Q: What chemical problem does this site pose for a binder?

A: The target is a helix-turn-helix protein from Comamonas, possibly one domain of it. The site combines helices with loops and the end of the chain, mixing small nonpolar patches with polar side chains and exposed backbone. A binder must cover the former while leaving the latter with hydrogen-bond partners or water. Every structure and binding effect here is computed, not measured.

Q: The target sequence is: MIETPFQKHSDTSRSAAEAIADVAHTFKAKVLDAIQKAGVHGMTDEECARQLLLDPNTQRPRRVKLVEEKLVVDSGQRRKTLGGRNAIVWVSAQFKGNA

The starting nanobody is: QVQLVESGGGLVQPGGSLRLSCAASGSTSNINIMGWYRQAPGEQRESVASMKRNGIAAYADSVKGRFTISRDNAKNTVALQMNSLKPEDTAVYYCHAEDKRGGYYTTYWGQGTQVTVSS

Predicted structure:
Amino acid sequence: MIETPFQKHSDTSRSAAEAIADVAHTFKAKVLDAIQKAGVHGMTDEECARQLLLDPNTQRPRRVKLVEEKLVVDSGQRRKTLGGRNAIVWVSAQFKGNA
Amino acid sequence: QVQLVESGGGLVQPGGSLRLSCAASGSTSNINIMGWYRQAPGEQRESVASMKRNGIAAYADSVKGRFTISRDNAKNTVALQMNSLKPEDTAVYYCHAEDKRGGYYTTYWGQGTQVTVSS
């Protein structure tokens, strides 16, 4: 159980702050998990967002952070988005040599 | 055009073993990666094991030490030896191949074979 300090009267405020923090940690963890499960096949941002039912503006910053943390890398492959643009296929760092 | 056909699924008790096999046919000369994914109902299809033509293998952490992938490049087959099976291994297992030709990447999937681990 996570114990966080909070003001007694602020149950609603504490719950809101904890919900925002929990959602942010949950989304980054979910994005990483989805990309890891995709293995050498990988995922584009669009595919990942669709898989997780996330808005692109929610999914992409989490993937950006995962790349900064070197947990996710560019596979060197590209796939078409629904709009016809080439998108980077992202893989978990453990699959980096598979392209 | 590549077709993948899996075999070897079935019902087994916890602690048991199964061997899955997959044969690729058609235009197979440029298949670089073959492997196995699995999917339980309501879950994302997840990588189990994969092997490059040069023999380099990768495994999901949940199966390391229990599952072994092997590949015969001349026959274009890939096999998955599954030992010490657990109920959480229950899923449809899909053969997977990636074909790389002149900058094209094509992914092929088999129809899947059911593996059920239950007492």
């Amino acid at each position: 159980m996570i114990e966080t300090p909070f003001q007694k009267h602020s149950d609603t405020s504490r719950s809101a702050a904890e919900a925002i923090a929990d959602v942010a940690h949950t989304f980054k963890a979910k994005v990483l998990d989805a990309i890891q499960k995709a293995g050498v096949h990988g995922m584009t941002d669009e595919e990942c967002a669709r898989q997780l039912l996330l808005d692109p503006n929610t999914q992409r910053p989490r993937r950006v952070k995962l790349v900064e943390e070197k947990l996710v890398v560019d596979s060197g492959q590209r796939r078409k988005t629904l709009g016809g643009r080439n998108a980077i296929v992202w893989v978990s760092a453990q699959f980096k040599g598979n392209a | 055009q590549v077709q993948l056909v899996e075999s070897g699924g079935g019902l087994v008790q916890p602690g048991g073993s199964l061997r899955l096999s997959c044969a690729a046919s058609g235009s197979t000369s440029n298949i670089n990666i073959m492997g196995w994914y699995r999917q339980a109902p309501g879950e994302q299809r997840e990588s189990v094991a994969s092997m490059k033509r040069n023999g380099i293998a990768a495994y999901a952490d949940s199966v390391k030490g229990r599952f072994t992938i092997s590949r015969d490049n001349a026959k274009n087959t890939v096999a998955l030896q599954m030992n010490s099976l657990k109920p959480e291994d229950t899923a449809v297992y899909y053969c997977h191949a990636e074909d790389k030709r002149g900058g094209y990447y094509t992914t092929y999937w088999g129809q899947g074979t059911q593996v059920t681990v239950s007492s």

Numbering sequentially along each chain, how do they meet?

A: The binder's framework residues Y37, Q44 and S47 hydrogen-bond to target backbone between A34 and H41, while binder E46 rests against target K37. The CDR loops reach target V40, H41, Q77, G97 and N98. This design is our first reference, and any variant predicted to beat the reference replaces it.

Q: Binder Y105, in CDR3, lies against target Q77. If we introduce Y105H, should we expect the binder to improve?

A: No, expect a steep decline. The variant has no reliable predicted binding mode. Histidine's smaller, more polar ring may be a poor substitute for tyrosine's broad face.

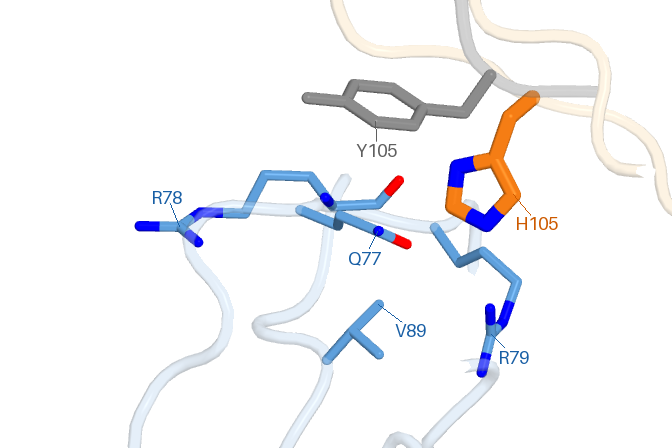
Y105H is shown near target Q77, R78, R79 and V89, with the old side chain gray, the new one orange and the target's residues blue. These views use one predicted model apiece and draw its polar contacts as dashes; some don't hold up in repeat predictions, and the text doesn't count them.

Q: Binder S50, in CDR2, only grazes target V40. Say whether S50D raises predicted binding.

A: It doesn't; it lowers it sharply, leaving the placement uncertain. A carboxylate beside a valine would probably lose water without gaining a partner.

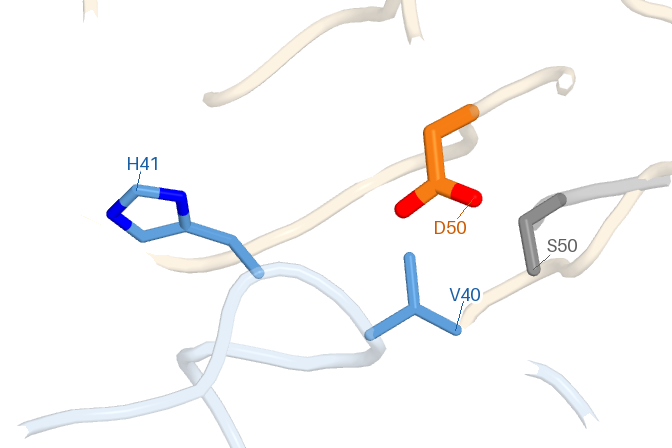
S50D is shown with target V40 and H41.

Q: Comment on whether S50A, at that same light contact with V40, favours or disfavours binding.

A: It strongly disfavours predicted binding, and no convincing complex emerges. So slight a contact doesn't explain this, though the serine hydroxyl might support the binder's own structure.

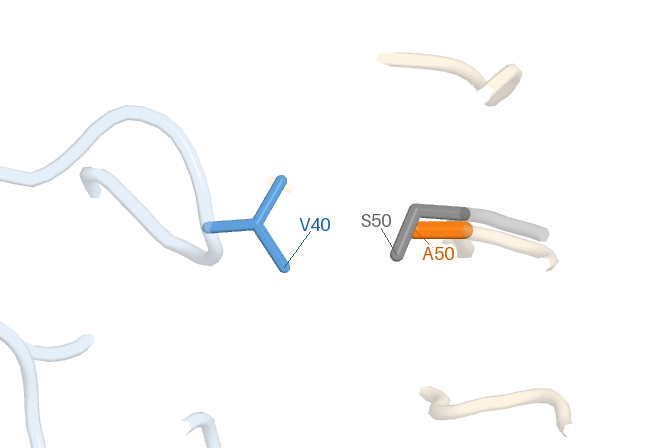
S50A is shown beside target V40.

Q: Binder K52, in CDR2, hydrogen-bonds to the backbone of target G97 and leans on N98. Is the binder improved by K52N?

A: It appears not; predicted binding worsens greatly, with no dependable pose. Asparagine can donate hydrogen bonds but may be too short to reach the target's tail.

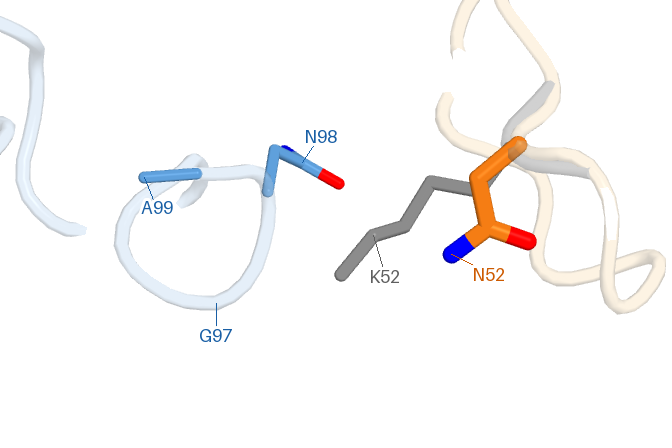
K52N, overlaid on the earlier design's pose, is shown with target G97, N98 and A99.

Q: If we instead replace that lysine's contacts with G97 and N98 through K52V, should we expect improvement?

A: No, expect another large decline and an unresolved placement. Valine is nonpolar but also short, again suggesting that reach matters.

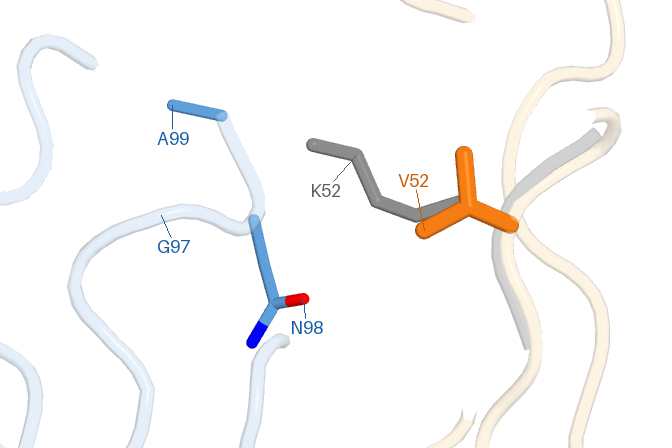
K52V, overlaid on the earlier design's pose, is shown with target G97, N98 and A99.

Q: Binder S50 skims target V40, and binder Y105 meets target Q77. Say whether S50G with Y105K raises predicted binding.

A: It doesn't; it lowers it greatly, and the interface cannot be modelled with confidence. Glycine loosens the backbone and lysine gives up the ring, so either could be responsible.

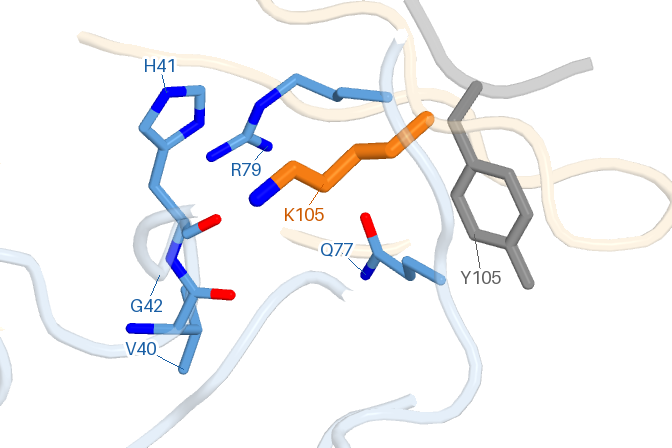
Y105K, overlaid on the earlier design's pose, is shown near target V40, H41, Q77 and R79.

Q: Back at binder K52, which touches target G97 and N98, comment on whether K52W favours or disfavours binding.

A: It does neither, by prediction. The hydrogen bond goes, but tryptophan spreads across target V40, N98 and A99, and binder I56 gains contact with N98. Broader packing plausibly offsets the loss, so a positive charge seems dispensable. The reference keeps K52.

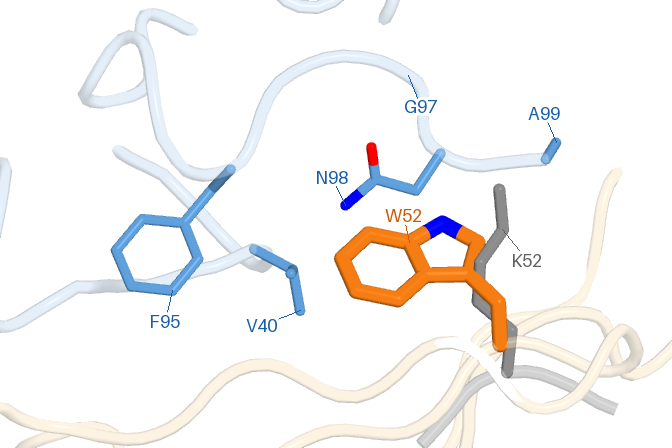
K52W is shown with target V40, F95, G97, N98 and A99.

Q: Binder T107, in CDR3, sits against target H41. Is the binder improved by T107D?

A: It appears not; predicted binding falls steeply and the pose becomes doubtful. Aspartate can pair with histidine, but here the cost of sheltering a charge from water may outweigh that.

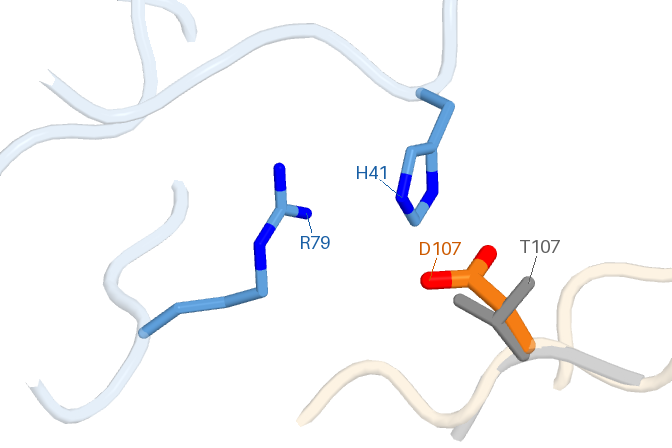
T107D, overlaid on the earlier design's pose, is shown with target H41 and R79.

Q: Binder K52 engages target G97 and N98, while binder T107 touches H41. If we introduce K52T and T107A together, should we expect improvement?

A: No, expect a large decline, with no settled arrangement. That fits the other short residues at position 52, though losing the hydroxyl at 107 could contribute.

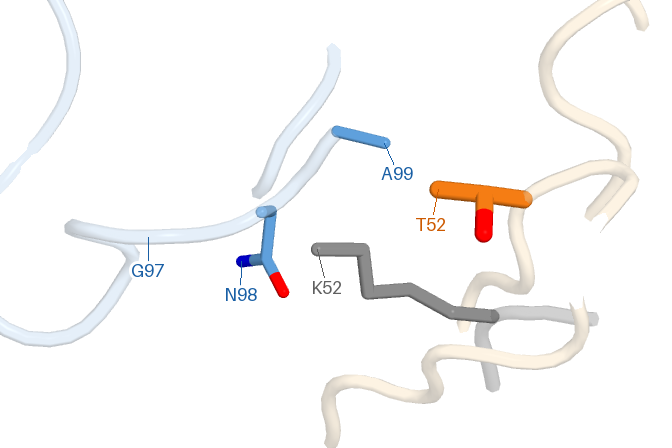
K52T is shown with target G97, N98 and A99.

Q: Binder E98, in CDR3, brushes target V40, H41 and Q77. Say whether E98L raises predicted binding.

A: It does, by a wide margin. Leucine nestles against target Q77 and A99, and binder Y37 now packs against H41. The likely benefit is exchanging a charge with no firm partner for a nonpolar group that fits. The E98L variant becomes the reference.

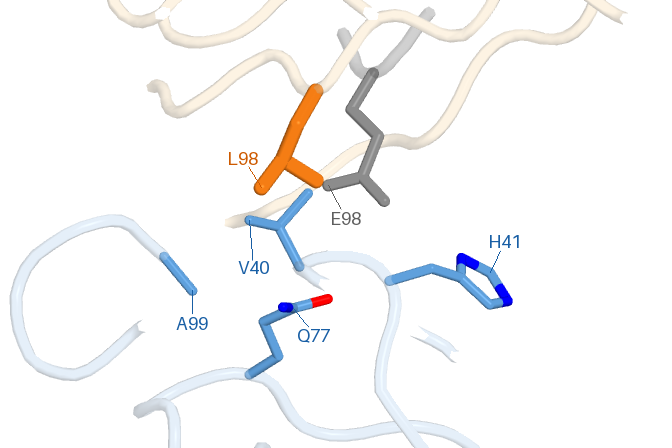
E98L is shown with target V40, H41, Q77 and A99.

Q: Binder S50 is still at the edge of target V40, and binder T107 against H41. Comment on whether S50R with T107G favours or disfavours binding.

A: The pair heavily disfavours predicted binding, and no trustworthy pose remains. Arginine may crowd the interface, while glycine removes the side chain facing H41. Their effects cannot be separated.

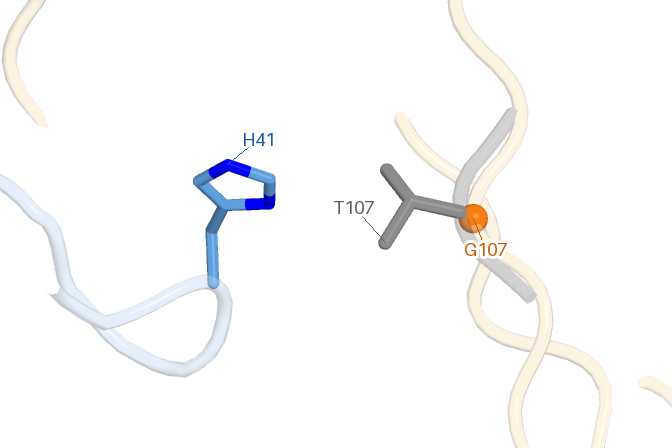
T107G, overlaid on the earlier design's pose, is shown beside target H41.

Q: Binder L98 contacts target Q77 and A99. Is the binder improved by L98Y?

A: It appears not; predicted binding worsens. Tyrosine keeps both contacts and adds target V40, so the contacts alone don't explain the decline. Perhaps the rigid ring fits less comfortably than leucine.

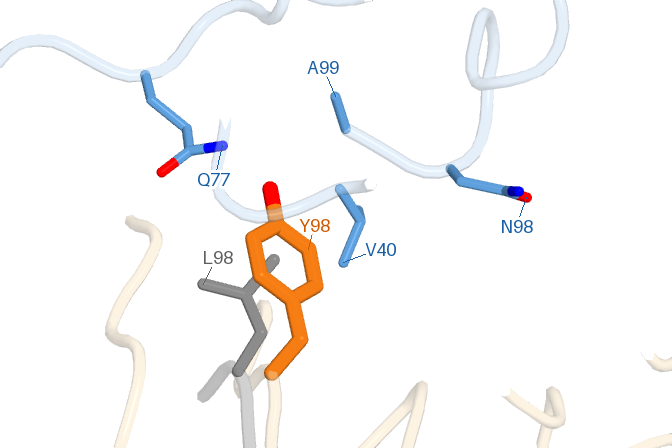
L98Y is shown with target V40, Q77, N98 and A99.

Q: In CDR1, binder N32 grazes target N98, and binder I33 rests on V40 and N98. If we introduce N32Q and I33L, should we expect improvement?

A: No, expect a decline. Leucine keeps isoleucine's partners, but glutamine finds no lasting contact, and binder L98 leaves target Q77. Either mutation might shift how the loops sit together.

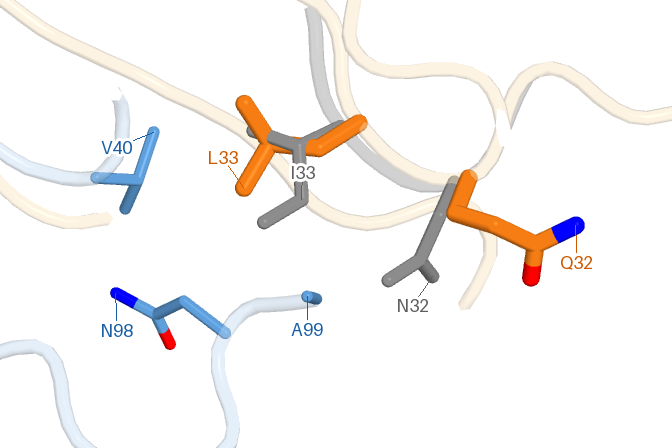
I33L and N32Q are shown with target V40, N98 and A99.

Q: Binder H96, in CDR3, lightly touches target V40 and H41. Say whether H96N raises predicted binding.

A: It doesn't; it lowers it. Asparagine has no consistent target partner, binder L98 loses target Q77, and binder Y105 loses a contact the reference makes with target G76. The histidine may therefore help position CDR3.

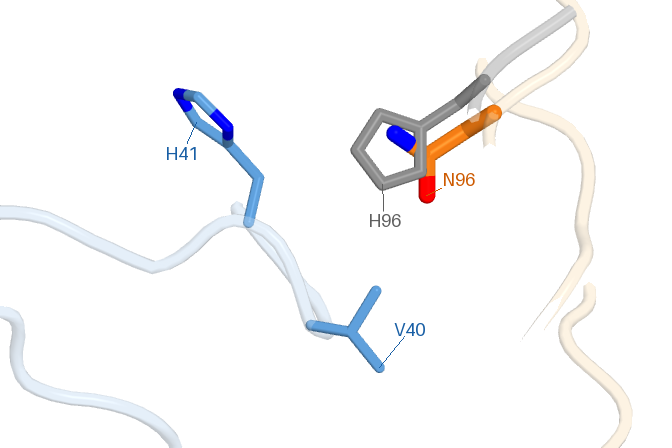
H96N is shown with target V40 and H41.

Q: Binder I33 lies on target V40 and N98. Comment on whether I33Y favours or disfavours binding.

A: It favours predicted binding. Tyrosine keeps both partners and reaches target F95. Binder K100 also gains target A99, although binder K52 loses its packing on N98. The longer aromatic side chain probably helps by spanning V40 and F95. I33Y joins E98L in the reference.

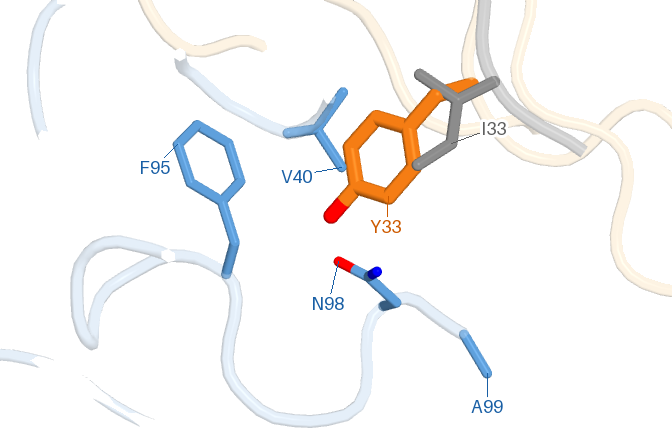
I33Y is shown with target V40, F95, N98 and A99.

Q: Binder S50 now skims target F95, and binder Y105 covers target G76 and Q77. Is the binder improved by S50D with Y105N?

A: It appears not; predicted binding worsens. Aspartate only brushes V40 and F95, while asparagine keeps Q77 but loses G76. Binder A58 also parts from target F95, and binder K100 from A99. A charge beside nonpolar residues and the missing ring are both plausible costs.

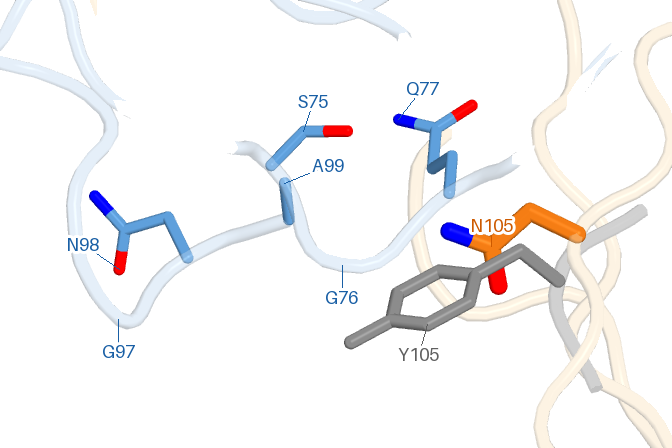
Y105N is shown near target G76, Q77, N98 and A99.

Q: Binder A58, in CDR2, touches target F95, and binder T107 meets H41. If we introduce A58Y and T107S, should we expect improvement?

A: Yes, improvement is expected. Tyrosine lies against target Q94 as well as F95, and serine hydrogen-bonds to H41. Wider aromatic coverage and a better-placed hydroxyl could each help, but neither mutation is tested alone. Both enter the reference.

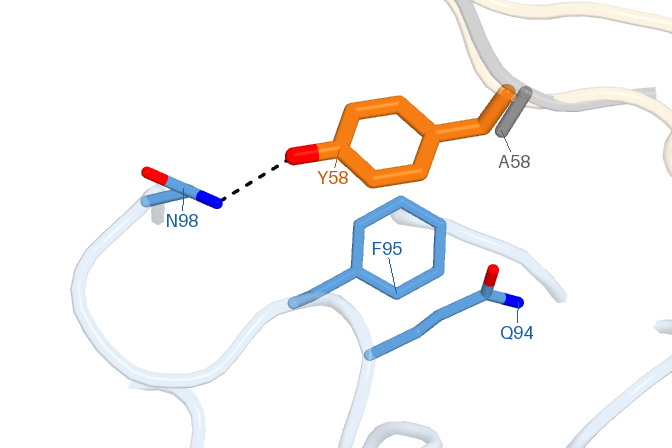
A58Y is shown with target Q94, F95 and N98.

Q: Which design comes out best overall?

A: The one carrying I33Y, A58Y, E98L and T107S. It is predicted to bind far better than the start, with a confidently modelled interface.

Its sequence is: QVQLVESGGGLVQPGGSLRLSCAASGSTSNINYMGWYRQAPGEQRESVASMKRNGIAYYADSVKGRFTISRDNAKNTVALQMNSLKPEDTAVYYCHALDKRGGYYTSYWGQGTQVTVSS

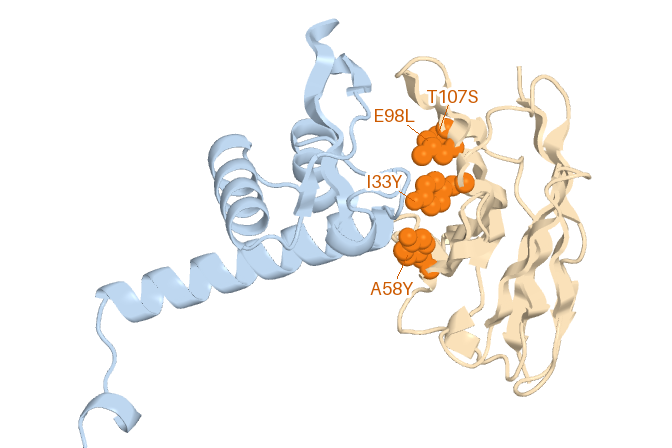
The final complex shows the target in pale blue and the binder in pale orange, with side chains that differ from the start as orange spheres.

Q: What does this target want from a binder?

A: The predictions favour a polar anchor flanked by well-fitted, uncharged packing. Binder Y37, Q44 and S47 hydrogen-bond to target backbone throughout the improved design's framework contact, with E46 against K37, though these positions are never varied. Leucine at binder 98, facing target Q77, gives the largest predicted gain and is preferred to glutamate or tyrosine.

Tyrosines suit binder 33, across target V40, F95 and N98, and binder 105, over G76, Q77 and A99. Tyrosine at 58, on target Q94 and F95, and serine at 107, bonded to H41, are supported as a pair. Binder 52 seems to need enough length to reach the target's tail, as lysine and tryptophan have.

The predictions argue against short residues at binder 52, aspartate at 50 or 107, and giving up the tyrosine at 105. They also favour keeping binder S50 and H96, which seem to matter more than their faint target contacts suggest.